Student: The target is the blue light- and temperature-regulated antirepressor YcgF from Vibrio: MIRLLYYSKVSREMTMMDLKGILDVARKNNHQRGITGMLCFDNEYFLQILEGEPTTVSELFLIIGNDERHHDVTIMSVQSVEKRAFGEWNIGYAGSSEALQTQLAALMIDTFDPTVLNNKQAAALLYELSKTQTSL

The starting nanobody is: QVQLVESGGGLVQAGGSLRLSCAASGSISSNAFWGWYRQAPGKQRELVAAINGNGRADYADSVKGRFTLSRDNAKNTVYLQMNSLKPEDTAVYYCNVDDLNEYWGQGTQVTVSS

Backbone model:
Amino acid sequence: MIRLLYYSKVSREMTMMDLKGILDVARKNNHQRGITGMLCFDNEYFLQILEGEPTTVSELFLIIGNDERHHDVTIMSVQSVEKRAFGEWNIGYAGSSEALQTQLAALMIDTFDPTVLNNKQAAALLYELSKTQTSL
Amino acid sequence: QVQLVESGGGLVQAGGSLRLSCAASGSISSNAFWGWYRQAPGKQRELVAAINGNGRADYADSVKGRFTLSRDNAKNTVYLQMNSLKPEDTAVYYCNVDDLNEYWGQGTQVTVSS
């Protein structure tokens, strides 16, 4: 099983309908493909971890890479893993959420900008956000 | 655990107005991303309006200019003001919120008679 971490830039100003539509499609695809992970995004960036079977994650990443709604899709890390860190599908619009701001402050970062995060910081951010979602 | 409760649905004549409310029973971030969906009999659920944490709202073309989505963060509630209602607006309306998790309400029926 692999864990893939990537970020991308939102291509241009999108309506709230466009953003909600992206979430709906991502949820459907990840559920149908046995993908777990965490997506964090705002109006400028996507940051995501995908966990699953190597072929499945690779096929999904190619689909993601061809989506015109974002660009500059950049792999930050790919790891072979024996166990999922994300037990279920965890995804949502968390750009300026209070939980996100708390985790950014813990990393001593003012704004959500994946381009200034190293791989360990980005993975830790997503992991901590996923734990907040599973609380109660 | 978050529960969403919709209210304000009902029967109204064409040209009338209704105001739907959706209140969260648990903690929701002030930056949560809310949406209203609707599902008419025999059709797929469709997104009608969405609002982000900054209060920017956007609408489907079929309701633009007639529906207004707003939020009250202090009450963890969003409101869908529906004006100039048409029989085509008849559907079950569902509230949805994205806050690191996705939550759905159980729906409220809106019926617009001609």
């Amino acid at each position: 099983m692999i864990r893939l971490l990537y970020y991308s830039k939102v291509s241009r100003e999108m309506t709230m309908m466009d953003l909600k539509g992206i979430l709906d499609v991502a949820r459907k695809n990840n559920h149908q493909r046995g993908i777990t992970g965490m997506l964090c995004f705002d109006n400028e960036y996507f940051l995501q971890i995908l966990e699953g079977e190597p072929t499945t994650v690779s096929e999904l990443f190619l689909i993601i890479g061809n989506d015109e709604r974002h660009h500059d899709v950049t792999i930050m890390s790919v790891q072979s893993v024996e166990k999922r860190a994300f037990g279920e599908w965890n995804i949502g619009y968390a750009g300026s959420s209070e939980a996100l701001q708390t985790q950014l402050a813990a990393l001593m970062i003012d704004t959500f900008d994946p381009t200034v995060l190293n791989n360990k910081q980005a993975a830790a951010l997503l992991y901590e956000l996923s734990k907040t979602q599973t609380s109660l | 655990q978050v529960q969403l409760v919709e209210s304000g649905g009902g029967l109204v004549q064409a040209g009338g107005s209704l105001r739907l409310s959706c209140a969260a029973s648990g903690s929701i971030s002030s930056n949560a991303f809310w949406g209203w969906y609707r599902q008419a009999p025999g059709k797929q659920r469709e997104l009608v309006a969405a609002i982000n944490g900054n209060g920017r709202a956007d609408y489907a073309d079929s309701v633009k200019g007639r529906f207004t989505l707003s939020r009250d963060n202090a009450k963890n509630t969003v409101y869908l003001q529906m004006n100039s209602l048409k029989p085509e607006d008849t559907a079950v309306y569902y509230c949805n919120v994205d806050d690191l998790n996705e939550y759905w309400g159980q729906g409220t029926q809106v019926t617009v008679s001609s």

All structures and outcomes here are computed predictions, untested by experiment.

Numbering each chain sequentially, which is predicted to bind more tightly, the binder's p.Asp99Ala mutant or the starting sequence?

Tutor: The mutant, which becomes the parent sequence. In CDR3, both Asp99 and Ala99 only brush the target, near its Gln133. A hydrogen bond to the backbone of target Ser96 also passes from binder Asn31 to Asn54. The gain may come from removing a charge that has no partner.

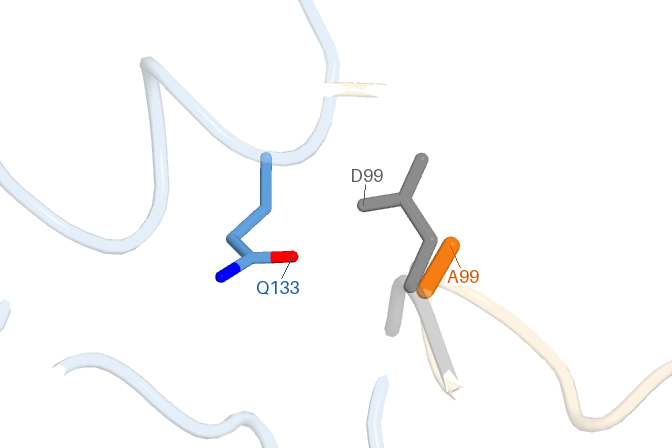
The p.Asp99Ala change near target Gln133, with the old binder overlaid on the new pose, the old side chain gray, the new orange and the target blue. Throughout, dashed lines are the polar contacts of just the one model drawn; the text counts only contacts that most of the models share.

Student: Do p.Phe33Leu, p.Leu100Asn and p.Glu102Asp together strengthen or weaken the modelled complex?

Tutor: They strengthen it greatly in the prediction, and all enter the parent sequence. In CDR1, Leu33 keeps phenylalanine's contacts with target Met16, Leu19, Lys20 and Tyr93, losing only Leu23. In CDR3, Asn100 gives up leucine's contacts with target Trp89 and Thr134 but hydrogen-bonds through its backbone to Gln133. The shorter Asp102 loses a salt bridge to target Arg27 but avoids the like charge of Asp24. No single change can take the credit.

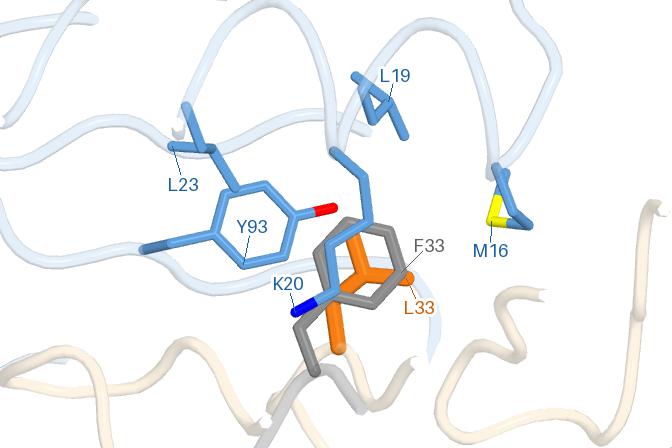
The p.Phe33Leu change among target Met16, Leu19, Lys20, Leu23 and Tyr93.

Student: What happens to predicted affinity with p.Ala99Asp?

Tutor: It falls, so alanine stays. Aspartate keeps the backbone hydrogen bond that binder Ala99 now makes with target Tyr93, but no longer rests against Gln133. This again suggests that the site suits a small, uncharged residue.

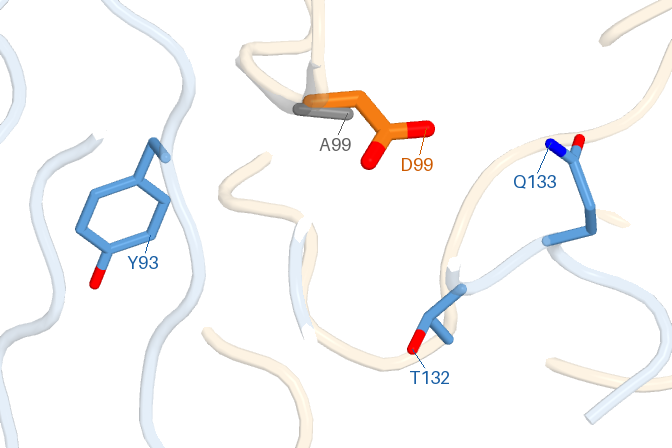
The p.Ala99Asp change beside target Tyr93, Thr132 and Gln133.

Student: Compare the mutant carrying p.Ser30Gly, p.Tyr59Asp and p.Asn101Thr with the parent sequence: which is expected to bind more tightly?

Tutor: Neither; they look equivalent, and the parent sequence stays. Binder position 30 loses a hydrogen bond to the backbone of the target's Ala99, and position 101 loses one to target Asn90. Either residue at 59, in CDR2, only grazes target Met17. A new bond from binder Asn54 to the backbone of target Glu98 may offset the losses.

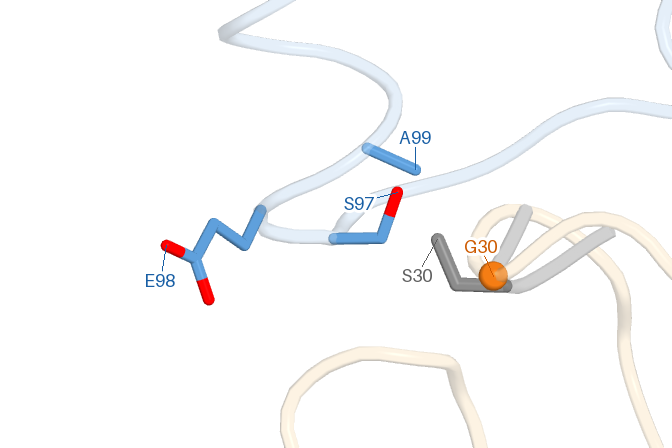
The p.Ser30Gly change near target Ser97, Glu98 and Ala99.

Student: Do p.Gly26Asn, p.Arg56Val and p.Asp102Glu strengthen or weaken the predicted complex?

Tutor: They weaken it greatly and are dropped. In CDR2, Val56 loses arginine's salt bridge to target Glu13 and most of its contact with Met16. Binder Glu102 regains the salt bridge to target Arg27, but again approaches the negative Asp24. In CDR1, position 26 loses a faint contact with target Ser135. Both electrostatic effects could hurt, though this mutant cannot separate them.

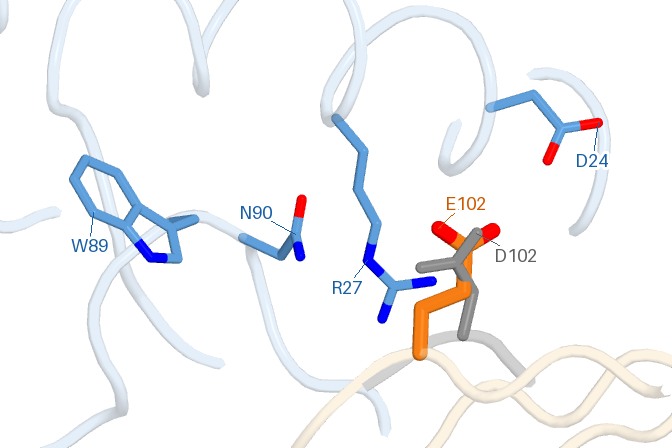
The p.Asp102Glu change with target Asp24, Arg27, Trp89 and Asn90.

Student: What happens to computed affinity when p.Ala50Val is introduced?

Tutor: It falls sharply, so Ala50 remains. This CDR2 alanine sits against target Met16, and valine also reaches Met17 and Lys20. However, binder Leu33 loses its contact with Met16 and its backbone hydrogen bond to Lys20. The extra bulk probably disturbs an already snug fit.

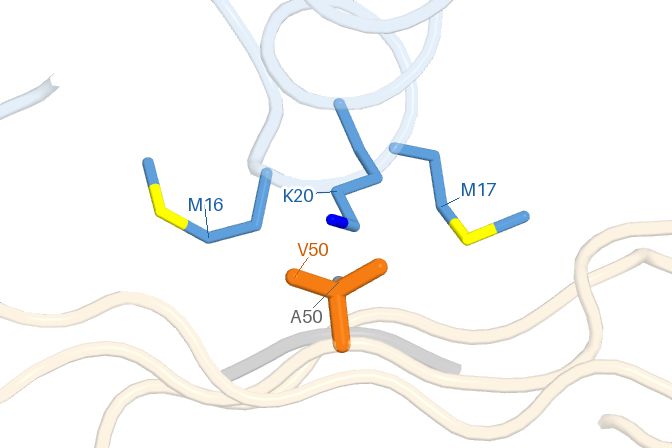
The p.Ala50Val change beside target Met16, Met17 and Lys20.

Student: Which is the tighter predicted binder, the p.Asn100Gly mutant or the parent sequence?

Tutor: They come out about level, and Asn100 stays. Glycine loses the packing against target Gln133 but keeps the backbone hydrogen bond to it, which needs no side chain. Elsewhere, binder Tyr103 gains contact with target Thr134, while binder Ala99 loses its bond to target Tyr93.

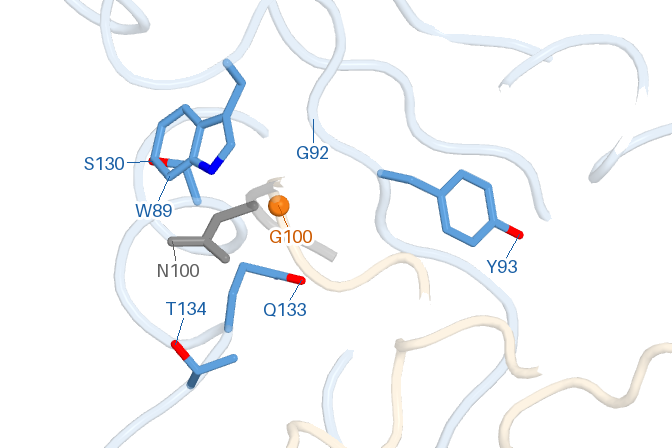
The p.Asn100Gly change near target Trp89, Tyr93, Ser130, Gln133 and Thr134.

Student: Is the modelled complex stronger or weaker with p.Ser30Asn, p.Leu33Val and p.Ala99Gly?

Tutor: Much weaker, so none is kept. Binder Asn30 lacks serine's hydrogen bond. The shorter Val33 gains target Leu23 but loses Met16, Leu19 and the backbone bond to Lys20. Binder Gly99 loses backbone bonds to target Arg27 and Tyr93, along with packing against Gln133. Poorer hydrophobic filling and a looser CDR3 may both contribute.

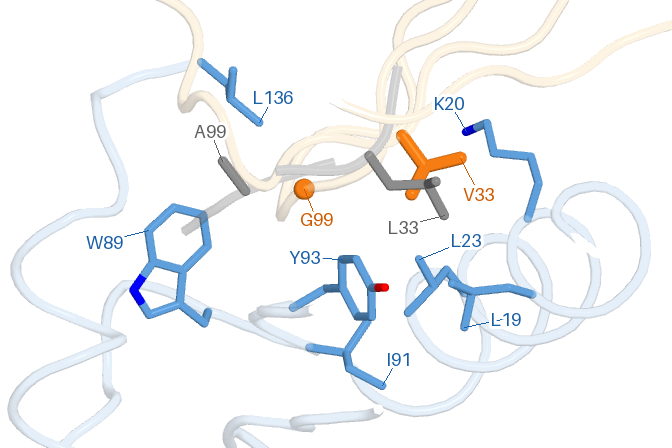
The p.Leu33Val and p.Ala99Gly changes with target residues including Leu19, Lys20, Leu23, Trp89 and Tyr93.

Student: How does predicted affinity respond to p.Trp34Pro?

Tutor: It falls, and Trp34 stays. Either residue makes only glancing contact with target Lys20, but nearby binder Ser30 loses its hydrogen bond, and Asn31 loses those to target Gly95 and Gln133. Proline's constrained backbone, or the missing tryptophan ring, may reshape CDR1.

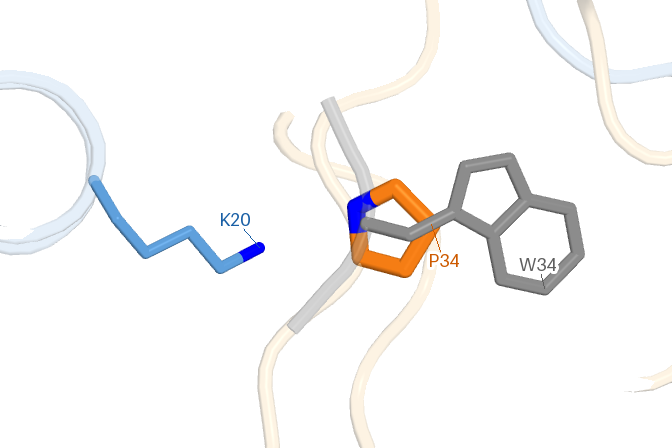
The p.Trp34Pro change near target Lys20.

Student: Between the p.Ser27Arg mutant and the parent sequence, which is computed to bind more tightly?

Tutor: Neither stands out, so serine remains. At this CDR1 position it skims target Gln133 and Ser135, while arginine skims Thr134. The added charge apparently finds no partner.

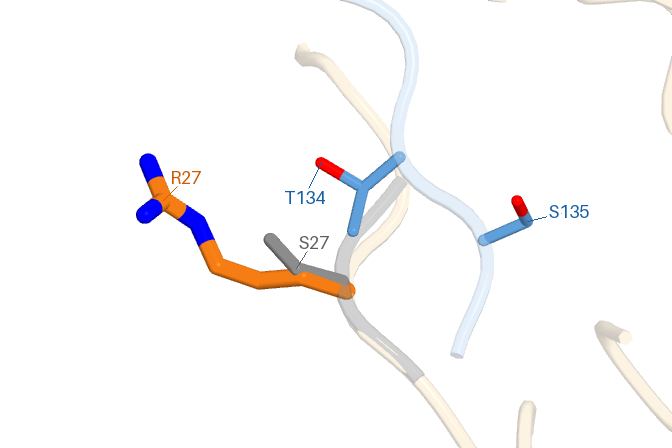
The p.Ser27Arg change near target Thr134 and Ser135.

Student: Does p.Ala32Val strengthen or weaken the predicted complex?

Tutor: It strengthens it, and Val32 joins the parent sequence. In CDR1, alanine has no lasting target contact, and valine only brushes target Tyr93 and Gln133. However, binder Asn100 now meets target Ser130 and hydrogen-bonds to its backbone, while binder Tyr103 reaches target Thr134. Valine may act indirectly by positioning the loops.

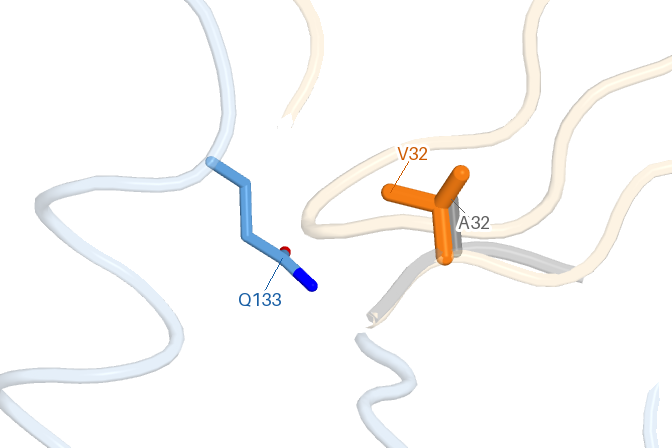
The p.Ala32Val change near target Gln133.

Student: What happens to expected affinity with p.Asn100Ile?

Tutor: It drops steeply, so asparagine stays. Isoleucine still lies against target Gln133, but loses the hydrogen bonds to Ser130 and Gln133, and binder Tyr103 leaves target Thr134. Since glycine is tolerated in the earlier parent sequence, the trouble may be branched, nonpolar bulk more than the missing amide.

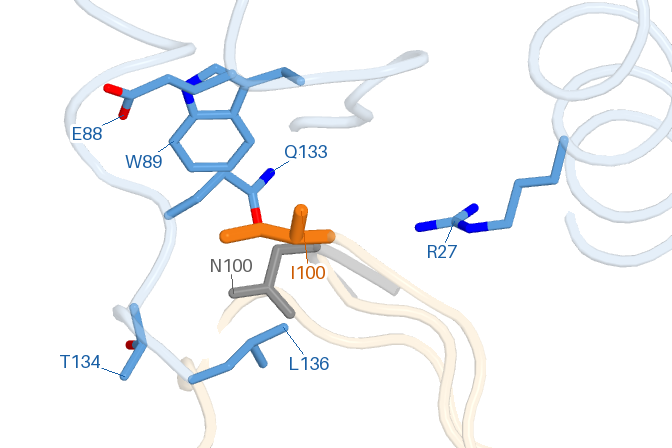
The p.Asn100Ile change near target Arg27, Trp89, Gln133 and Thr134, with the old binder overlaid on the new pose.

Student: Compare p.Asn100Val with the parent sequence: which is predicted to hold the target more tightly?

Tutor: The parent sequence, by a wide margin, and it is retained. Valine loses asparagine's contacts with target Ser130 and Gln133 and finds no stable replacement. Binder Tyr37 also loses its packing against target Asp24. Like isoleucine, valine branches next to the backbone, which may disfavor the shape this loop needs.

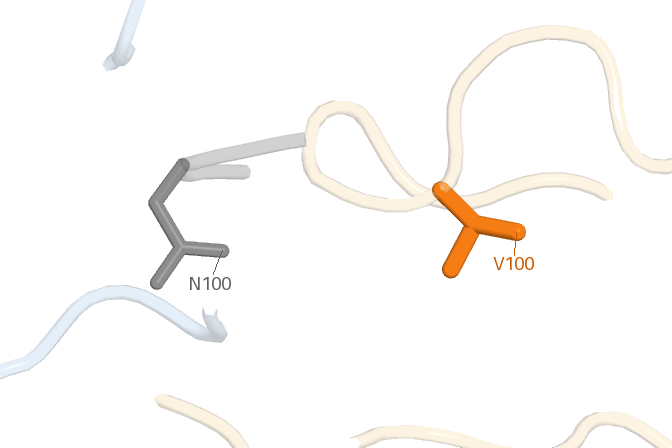
The p.Asn100Val change, with the old binder overlaid on the new pose and no target residue close enough to draw.

Student: Does p.Val32Trp strengthen or weaken the modelled complex?

Tutor: It weakens it, so Val32 stays. Tryptophan, like valine, hardly reaches target Gln133, but binder Ser27 and Ser29 lose their backbone hydrogen bonds to target Ser135 and Gln133, respectively. The large ring probably displaces CDR1, suggesting that a medium size fits best here.

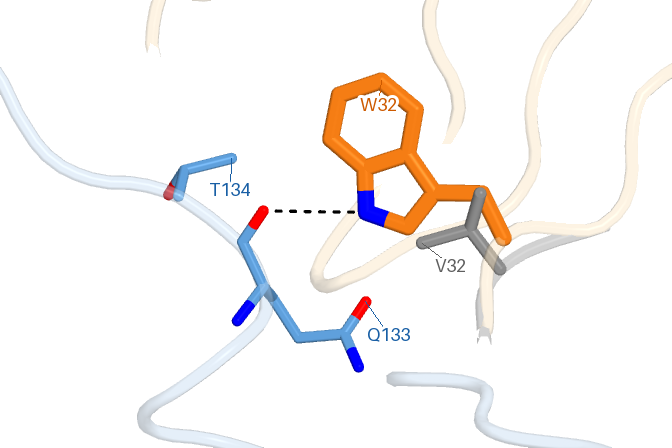
The p.Val32Trp change near target Gln133 and Thr134.

Student: What does p.Asp102Ile do to predicted affinity?

Tutor: It holds about steady, and Asp102 remains. Both side chains lie against target Arg27, although in the mutant, binder Ala50 and Asp98 lose packing against target Lys20. A negative charge at 102 appears dispensable.

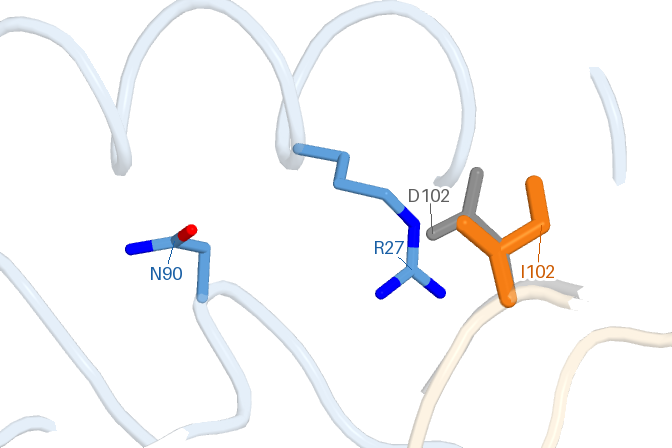
The p.Asp102Ile change beside target Arg27 and Asn90.

Student: Which design is best overall?

Tutor: The one carrying p.Ala32Val, p.Phe33Leu, p.Asp99Ala, p.Leu100Asn and p.Glu102Asp. Its interface is modelled with confidence, and it is predicted to bind far better than the start: QVQLVESGGGLVQAGGSLRLSCAASGSISSNVLWGWYRQAPGKQRELVAAINGNGRADYADSVKGRFTLSRDNAKNTVYLQMNSLKPEDTAVYYCNVDANNDYWGQGTQVTVSS

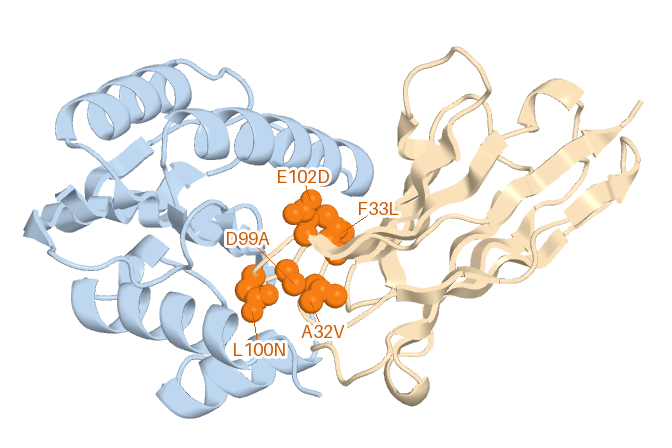
The whole final complex, with the target pale blue, the binder pale orange and the side chains that differ from the start as orange spheres.

Student: So what does this target want from a binder?

Tutor: The predictions favor a close hydrophobic fit around target Met16, Leu19 and Lys20, with leucine at binder position 33 and a small alanine at 50. Polar partners surround that patch: binder Arg56 pairs with target Glu13, binder Asp98 with target Lys20 and Arg27, and binder Tyr37 with target Asp24. Positions 33 and 56 change only alongside others, and 37 and 98 never change, so their individual importance is inferred.

Toward target residues 93–96 and 130–135, the predictions favor loops positioned for backbone hydrogen bonds. In the binder, that means a medium-sized valine at 32, tryptophan retained at 34, alanine at 99 and asparagine, or possibly glycine, at 100. Binder positions 27 and 102 look more tolerant.

They disfavor extra bulk at 50, tryptophan at 32, proline at 34, aspartate at 99, branched hydrophobic residues at 100 and, less certainly, a glutamate at 102 that reaches toward target Asp24.